# Fitting a helical minibinder to a target with mixed surface chemistry

A site that interleaves hydrophobic side chains with charged ones poses a chemical problem. A binder must cover leucines, alanines and aromatic rings without stranding the arginines, lysines and glutamates beside them. Here that site is a mostly helical surface of a trichohyalin-plectin-homology domain-containing protein from Aphanomyces, and the binder is a 63-residue miniprotein with two helices.

Target sequence: MLLRANRRTRMKNLAKRRKRRLYAQLQAQLEEDVAPEEVERIAMEAEEARQVCHETWLRATAAADAKFKKKQRILEERRRLMDDIKQQMEQESLEKEMQEKEEREAMALARESKRQAKSAHPKHPQRTV

Starting binder: MSKEKKEKALEKVSELLDEKDKFVITFEEMKESGKNPSELINESEVEEVMKKMKKFIERILKR

Structure prediction before any mutation:
């Protein structure tokens, strides 16, 4: 059972050995009497293949990046909407609290006015003496 | 026969092999990490590229 890091190191080492072998084989081939046009063809075809590999990588990573960016935009939009809802709920709660406070003050004022009106006819006649 | 042209051909093949190796290693790492967004599209395209590279290398070495 192989560890993840160990697998990556094995892949790199294997790739290095394949590259050295292939490079040595091609170098030996080119030391033989090879036509100049074939040497140029090998160089041209290698560059074309490299470009295809590079473009394929760019396309594959662009698709992955686009999907990731779309997901991030959706999550950010949801967060923004949730923040807006939270702010609206907090404002509504504050407005309700202010209304309840005003009602309690109005009821207390009305009760105080009723008590003062009742006291406008005091039972304690003036004591003038 | 120009020594410089032979050296250029070796350089271009070396660059191709480096690009191929980076591609394979990075792709396998993406598959293992779970960050790869689409297995079917990316995996099939990668396999086609690898097949073409193998054919190219075999053709060159059979010269």
């Amino acid at each position: 059972m192989l560890l993840r890091a160990n697998r990556r190191t094995r892949m790199k080492n294997l790739a290095k050995r394949r590259k050295r072998r292939l490079y040595a084989q091609l170098q030996a081939q080119l030391e033989e009497d090879v036509a100049p046009e074939e040497v140029e063809r090998i160089a041209m075809e290698a560059e074309e293949a490299r470009q295809v590999c590079h473009e394929t990588w760019l396309r594959a990573t662009a698709a992955a990046d686009a999907k990731f960016k779309k997901k991030q935009r959706i999550l950010e939009e949801r967060r923004r909407l949730m923040d807006d809802i939270k702010q609206q709920m907090e404002q509504e709660s504050l407005e309700k609290e202010m209304q309840e406070k005003e009602e309690r003050e109005a009821m207390a004022l009305a009760r105080e006015s009723k008590r003062q009106a009742k006291s406008a006819h005091p039972k304690h006649p003036q004591r003038t003496v | 026969m120009s020594k410089e042209k032979k050296e250029k051909a070796l350089e271009k093949v070396s660059e191709l092999l480096d690009e191929k190796d980076k591609f394979v290693i990075t792709f396998e790492e993406m598959k293992e990490s779970g960050k790869n967004p689409s297995e079917l599209i990316n995996e099939s395209e990668v396999e086609e590229v690898m097949k073409k590279m193998k054919k190219f290398i075999e053709r060159i070495l059979k010269r």

All structures and binding outcomes here are computed, and none has been measured. Each trial modifies the best design so far and is compared with it. Residues belong to the binder unless assigned to the target.

## Glutamine at 19, glutamate at 21

The first trial puts glutamine in place of Glu19 and glutamate in place of Asp21, both in the first helix. Glu19 lies against the target's Arg50, Cys53 and His54, hydrogen bonding to the histidine, while Asp21 touches the target's Ala15.

The model predicts essentially unaltered binding, so the starting design stays. Gln19 loses the cysteine contact and the hydrogen bond, suggesting that neither is essential. Glu21 still meets the alanine.

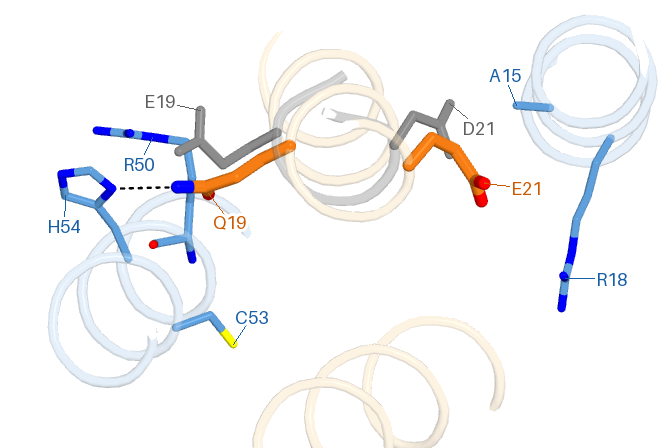
Gln19 and Glu21 near the target's Ala15, Arg50, Cys53 and His54, with old side chains gray, new ones orange and target residues blue. The close-ups each come from a single predicted structure, whose polar contacts are dashed; the text goes by what most predictions agree on, which may be fewer bonds.

## Tryptophan at 18, glutamate at 30, tyrosine at 53

This trial puts tryptophan in place of Asp18, glutamate in place of Met30 and tyrosine in place of Met53. Asp18 forms a salt bridge with the target's Lys19, Met30 has no steady partner, and Met53, in the second helix, rests on the target's Cys53.

The modelled complex is far less stable, and the variant is dropped. It cannot be placed reliably on the target. Lost charge pairing or crowding by the new rings could be responsible.

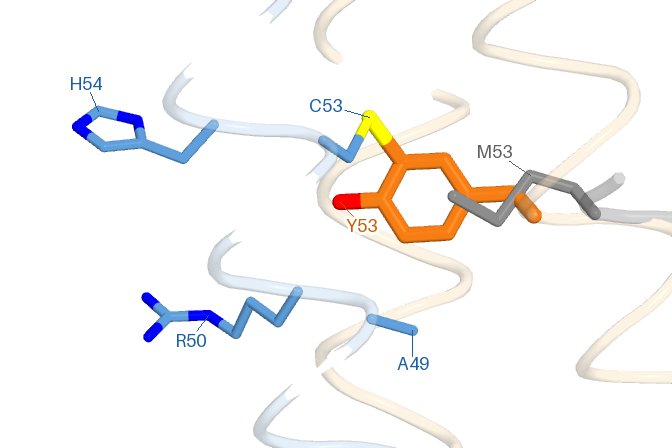
Tyrosine in place of Met53, near the target's Ala49, Arg50, Cys53 and His54.

## Tyrosine at 19, leucine at 26

Next come tyrosine in place of Glu19, beside the target's His54, and leucine in place of Thr26, which touches the target's Trp57.

The pair is predicted to be affinity-neutral and is not kept. Tyr19 preserves the glutamate's contacts and also reaches the tryptophan, which Leu26 still touches. Meanwhile, Leu16 loses the target's Arg50. An added contact need not bring a net gain.

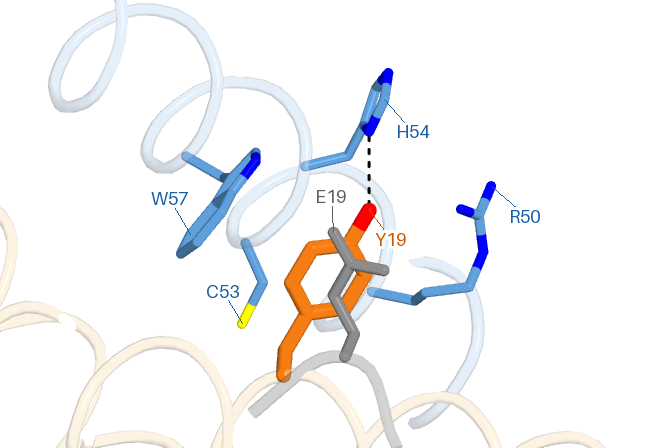
Tyrosine in place of Glu19, with the target's Arg50, Cys53, His54 and Trp57.

## Histidine at 14 and 23

This variant has histidine in place of both Ser14 and Phe23. Ser14 hydrogen bonds to the target's Lys19 and touches its Tyr23, while Phe23 lies against its Cys53 and Trp57.

The variant is predicted to be by far the weaker binder and is discarded. No dependable binding arrangement emerges. Histidine may be too bulky for the serine's place or too polar for the phenylalanine's.

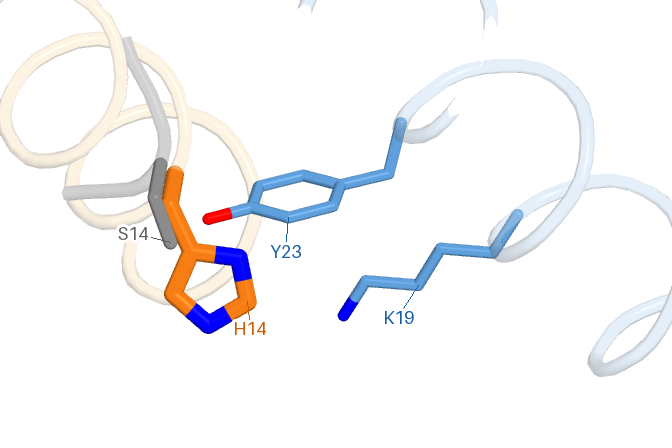
Histidine in place of Ser14, beside the target's Lys19 and Tyr23.

## Asparagine at 15, glutamate at 18

The substitutions are asparagine in place of Glu15, which sits near the target's like-charged Glu47, and glutamate in place of Asp18, the partner of the target's Lys19.

Together they appear to disfavor predicted binding strongly, and both are dropped. Asn15 only grazes the target's Arg50, Glu18 hardly reaches the lysine, and Lys12 loses its salt bridge to the target's Glu47. Losing two ion pairs plausibly outweighs any relief of repulsion.

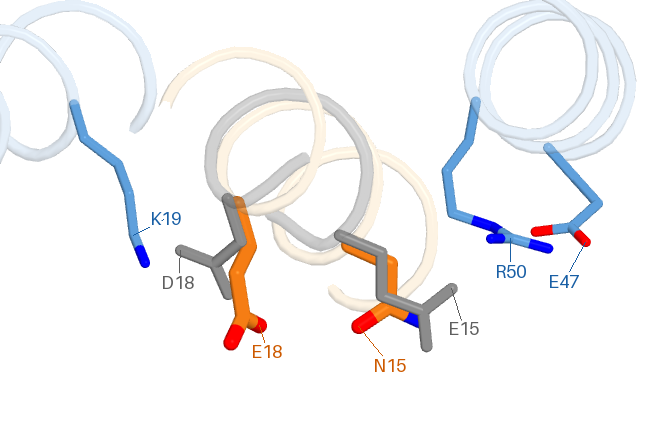
Asn15 and Glu18, with the target's Lys19, Glu47 and Arg50.

## Arginine at 1, phenylalanine at 61

Near the binder's two ends, this trial puts arginine in place of Met1 and phenylalanine in place of Leu61. Met1 touches the target's Ala35 and Pro36, and Leu61 covers its Leu22, Gln25 and Leu26.

Incorporating them is expected to leave affinity about the same, so neither is kept. Arg1 finds no lasting partner. Phe61 covers the same patch as leucine, consistent with one hydrophobic group standing in for another.

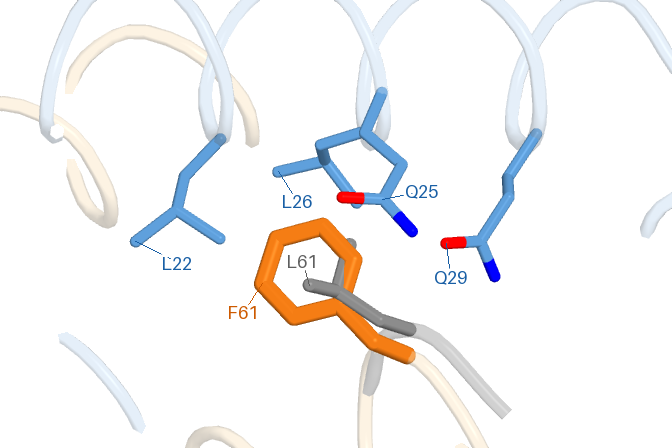
Phenylalanine in place of Leu61, with the target's Leu22, Gln25, Leu26 and Gln29.

## Proline at 5, methionine at 16

Here the first helix receives proline in place of Lys5 and methionine in place of Leu16. Lys5 forms a salt bridge with the target's Glu40, and Leu16 contacts its Ala46, Ala49 and Arg50.

The model predicts improved binding, making this the best design so far. Pro5 gives up the salt bridge and just brushes the target's Val39, Met16 keeps the leucine's partners, and Ile41 now touches the target's Ala60. Flexible methionine may fit better, but the contacts do not clearly explain the gain.

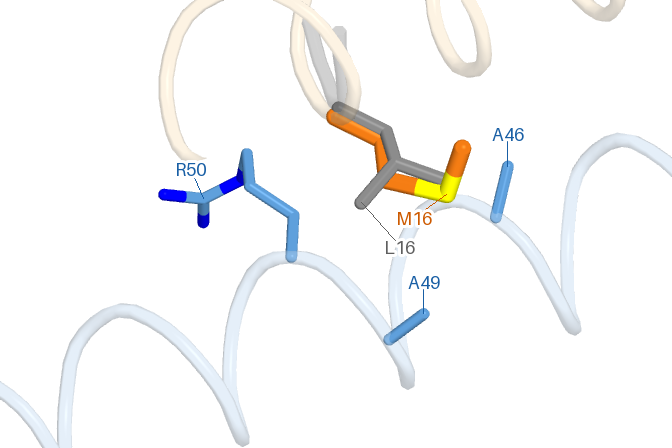
Methionine in place of Leu16, against the target's Ala46, Ala49 and Arg50.

## Valine at 10, aspartate at 61, histidine at 63

This trial puts valine in place of Leu10, aspartate in place of Leu61 and histidine in place of Arg63. Leu10 nestles among the target's Tyr23, Leu26, Gln27 and Leu30. Leu61 covers the target's Gln25 and Leu26, and Arg63 grazes its Gln29.

The computed complex is much less stable, and the variant is set aside. Val10 no longer reaches the target's Leu30, Asp61 keeps only a hydrogen bond to its Gln25, and His63 remains peripheral. Reduced hydrophobic coverage is a likely cause.

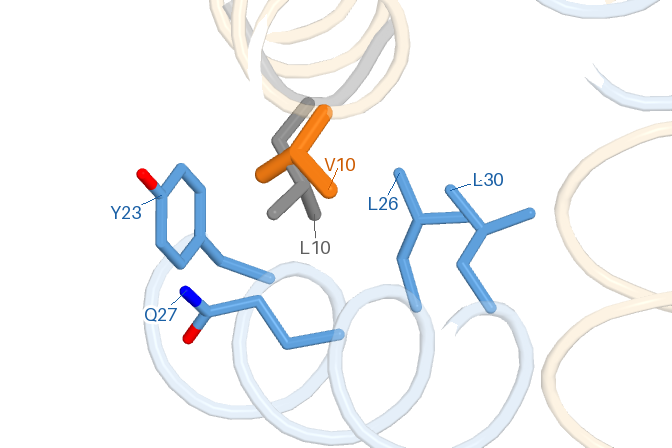
Valine in place of Leu10, among the target's Tyr23, Leu26, Gln27 and Leu30.

## Tyrosine at 27, glutamine at 39

The substitutions are tyrosine in place of Phe27, which skims the target's Trp57, and glutamine in place of Glu39, which makes a backbone hydrogen bond with the target's Lys67.

They are predicted to be affinity-neutral and are not retained. Both contacts persist, probably because neither depends much on the altered side-chain atoms.

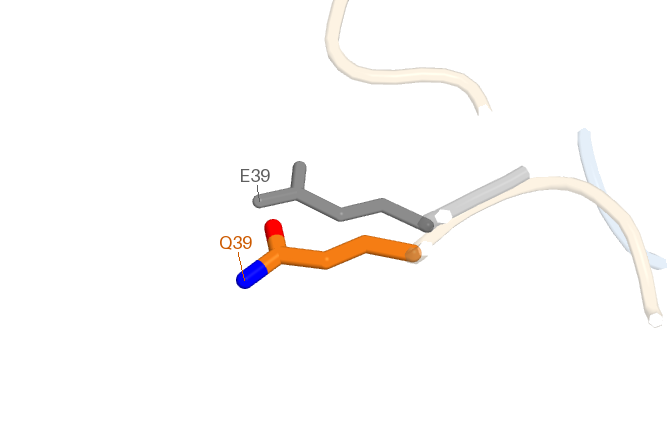
Glutamine in place of Glu39, with no target residue near enough to be drawn.

## Asparagine at 19, aspartate at 29, lysine at 63

This variant carries asparagine in place of Glu19, aspartate in place of Glu29 and lysine in place of Arg63. Glu19 hydrogen bonds to the target's His54, Glu29 packs and pairs with its Arg8, and Arg63 brushes its Gln29.

It is predicted to be much the weaker binder and is dropped. Asn19 loses the histidine entirely, Asp29 keeps its salt bridge, and Lys63 has no steady contact. Shorter side chains may fit less well, although the hydrogen bond alone is an unlikely explanation, since Gln19 did without it.

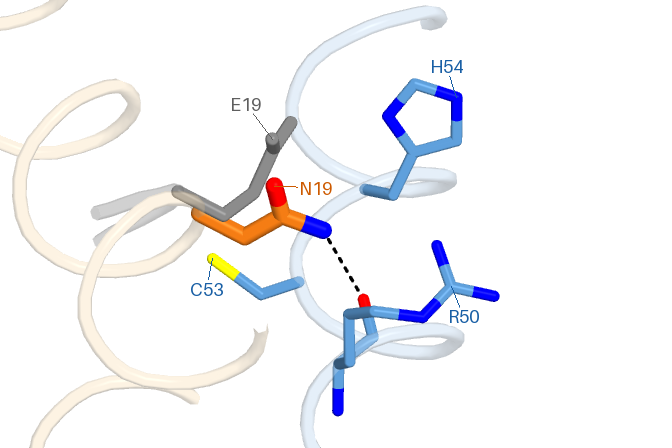
Asparagine in place of Glu19, near the target's Arg50, Cys53 and His54.

## Aspartate at 29, isoleucine at 59

Aspartate in place of Glu29, opposite the target's Arg8, now accompanies isoleucine in place of Arg59, which forms a salt bridge with the target's Glu45.

The pair appears to disfavor binding in the model and is not kept. Asp29 holds its salt bridge but loses packing, and Ile59 finds no partner. The missing ion pair may matter, as may aspartate's shorter reach and poorer helix-forming tendency.

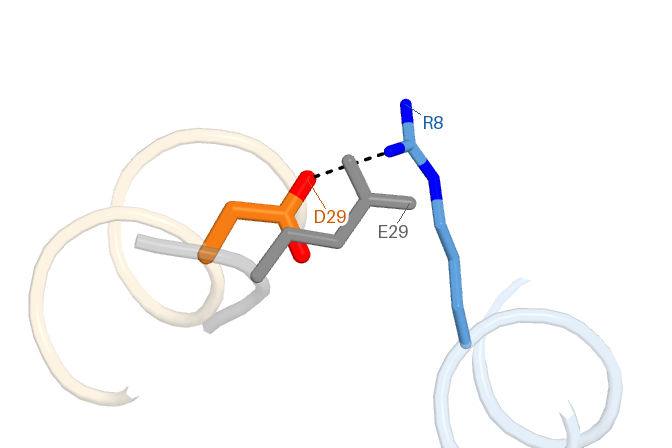
Aspartate in place of Glu29, facing the target's Arg8.

## Tyrosine at 19, leucine at 23, alanine at 45

This trial combines tyrosine in place of Glu19, leucine in place of Phe23 and alanine in place of Glu45. Glu19 touches the target's Arg50, Cys53 and His54, Phe23 touches its Cys53 and Trp57, and Glu45 pairs with its Arg59.

Incorporating all three is expected to boost affinity, giving a new best design so far. Tyr19 rests on the arginine and histidine, Leu23 meets the target's Thr56 and Trp57, and Ala45 gives up the salt bridge. Lys22 now packs against that tryptophan, Thr26 hydrogen bonds to it, and Met30 reaches the target's Ala64. The first helix may sit more snugly, though no single substitution can be credited.

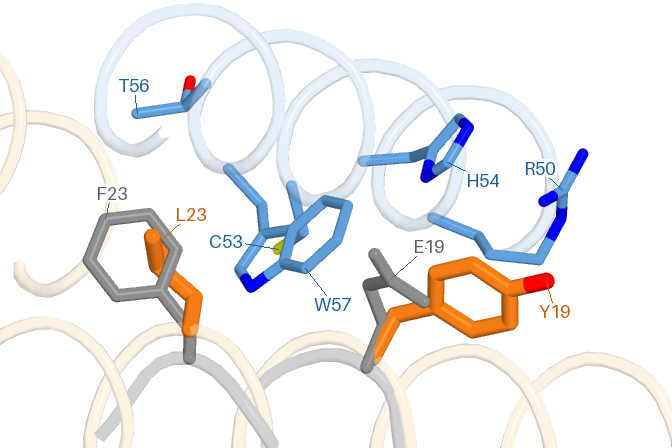
Tyr19 and Leu23, with the target's Arg50, Cys53, His54, Thr56 and Trp57.

## Aspartate at 22, alanine at 60

Next are aspartate in place of Lys22, which lies against the target's Trp57, and alanine in place of Ile60, which covers the target's Leu26 and Ile42.

The model predicts greatly impaired binding, and both are discarded. Asp22 leaves the tryptophan, Thr26 loses its hydrogen bond there, and Ala60 retains only a backbone hydrogen bond with the target's Gln29. Both new side chains are probably too short to cover these nonpolar surfaces.

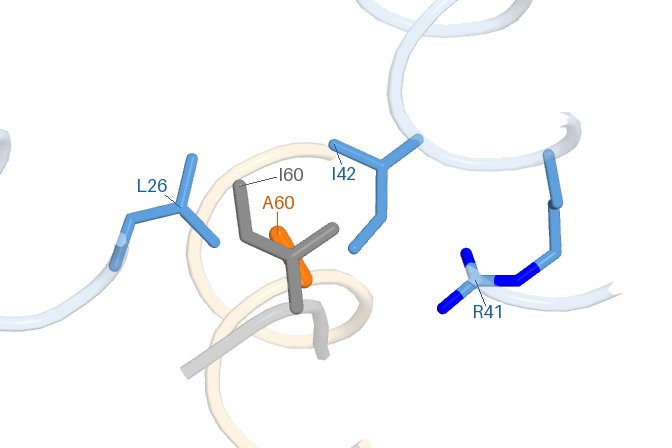
Alanine in place of Ile60, near the target's Leu26, Arg41 and Ile42.

## Arginine at 56, serine at 60

The second helix receives arginine in place of Phe56 and serine in place of Ile60. Phe56 rests on the target's Glu45 and Ala46, and Ile60 on its Leu26 and Ile42.

The predicted complex is far less stable, and the variant is dropped. Its position on the target is uncertain. Although arginine could in principle pair with the glutamate, removing two neighboring hydrophobic groups probably costs more.

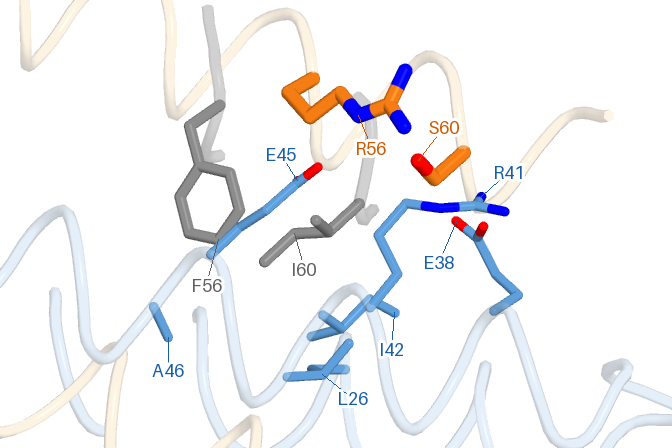
Arg56 and Ser60, with the variant laid onto the earlier design's pose, near the target's Leu26, Ile42, Glu45 and Ala46.

## Valine at 40, tryptophan at 49

This trial puts valine in place of Leu40, which touches the target's Ala63, and tryptophan in place of Val49, which touches the target's Val52.

The pair is predicted to be affinity-reducing and is not kept. Val40 makes only glancing contacts, while Trp49 lands on the target's Cys53 and Thr56. Leu23 loses that threonine and Thr26 loses its hydrogen bond, suggesting that the large ring may displace useful neighbors.

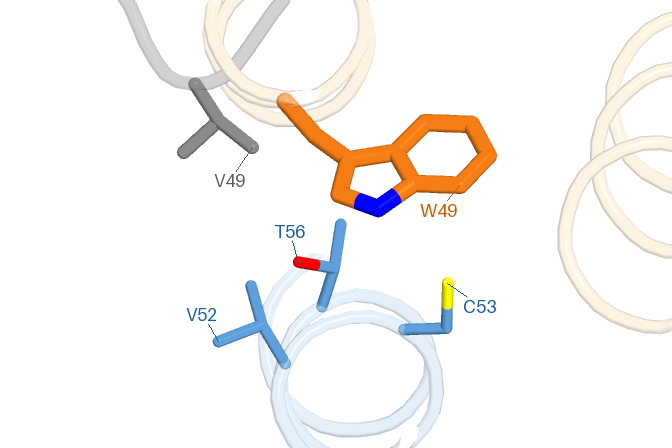
Tryptophan in place of Val49, with the target's Val52, Cys53 and Thr56.

## Phenylalanine at 6 and 61, methionine at 9

This variant has phenylalanine in place of both Lys6 and Leu61, and methionine in place of Ala9. Lys6 touches the target's Leu30 and Val39, hydrogen bonding to the leucine's backbone. Ala9 faces the target's Ala43, and Leu61 its Gln25 and Leu26.

It is predicted to be a far weaker binder and is discarded. The model finds no convincing placement. Phe61 was tolerated earlier, so crowding at 6 or 9, or the lost hydrogen bond, is the likelier cause.

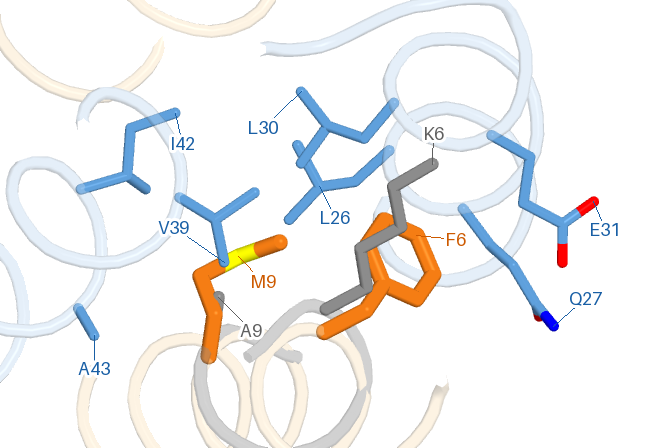
Phe6 and Met9, near the target's Leu26, Leu30, Val39, Ile42 and Ala43.

## Isoleucine at 53, glutamate at 54

The substitutions are isoleucine in place of Met53, which contacts the target's Ala49 and Cys53, and glutamate in place of Lys54, which has no steady partner.

Together they appear to favor predicted binding, and the variant becomes the best design so far. Ile53 touches the methionine's partners only lightly, while Glu54 forms a salt bridge with the target's Arg18. The charge reversal is a plausible source of the gain, though it is not tested alone.

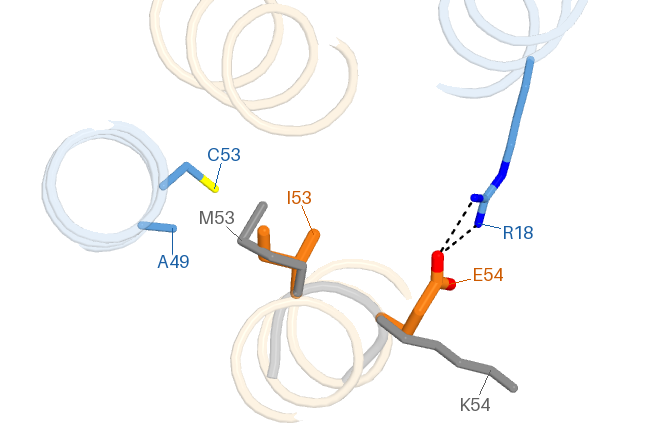
Ile53 and Glu54, with the target's Arg18, Ala49 and Cys53.

## Asparagine at 12, serine at 28

This trial puts asparagine in place of Lys12 and serine in place of Glu28. Lys12 forms a salt bridge with the target's Glu47, and Glu28 forms one with its Arg7.

Incorporating them is expected to reduce affinity sharply, so neither is kept. Asn12 hydrogen bonds to the glutamate, and Ser28 keeps only a contact with the target's Met11. A new salt bridge between Glu15 and the target's Arg50 apparently cannot make up for the two lost.

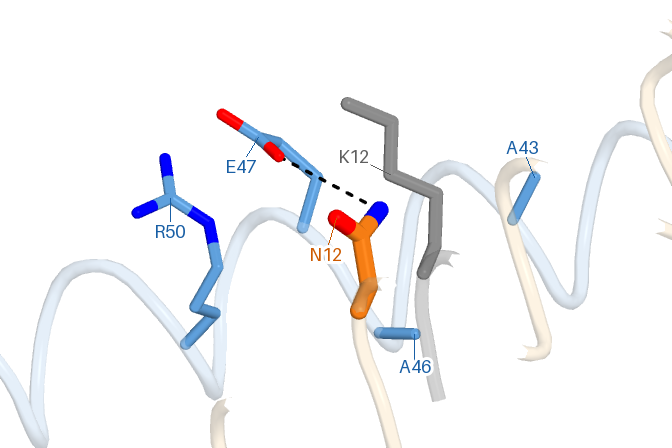
Asparagine in place of Lys12, with the target's Ala43, Ala46, Glu47 and Arg50.

## The resulting design and what this target wants

The best design overall carries Pro5, Met16, Tyr19, Leu23, Ala45, Ile53 and Glu54. It is predicted to bind far better than the starting design, with a confidently modelled interface.

Final binder: MSKEPKEKALEKVSEMLDYKDKLVITFEEMKESGKNPSELINESAVEEVMKKIEKFIERILKR

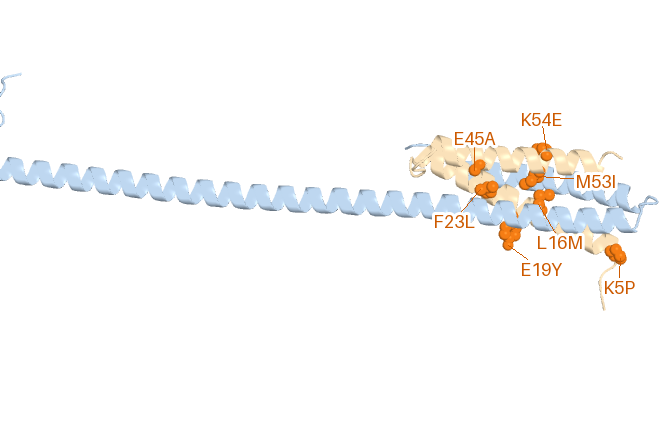
The final complex, with the target pale blue, the binder pale orange and the side chains that differ from the start as orange spheres.

Because substitutions came in groups, the preferences at single positions are inferences. The predictions favor substantial hydrophobic side chains at 10, 60 and 61, around the target's Leu26, along with Phe56 and Met16 by its Ala46. Around the target's Trp57, they favor leucine at 23, flanked by Lys22 and Thr26, with Tyr19 nearby.

They also favor complementary charges of the right reach. Lys12 and Arg59 meet the target's Glu47 and Glu45, Asp18 meets its Lys19, and glutamates at 28, 29 and 54 meet its Arg7, Arg8 and Arg18. The salt bridges at binder positions 5 and 45 appear dispensable.

The predictions argue against shrinking the hydrophobic anchors or making them polar, and against changing the length of a paired acid merely because its charge is preserved. They also favor keeping Lys6 and avoiding added bulk at 9, 14 and 49, or an aromatic ring at 53.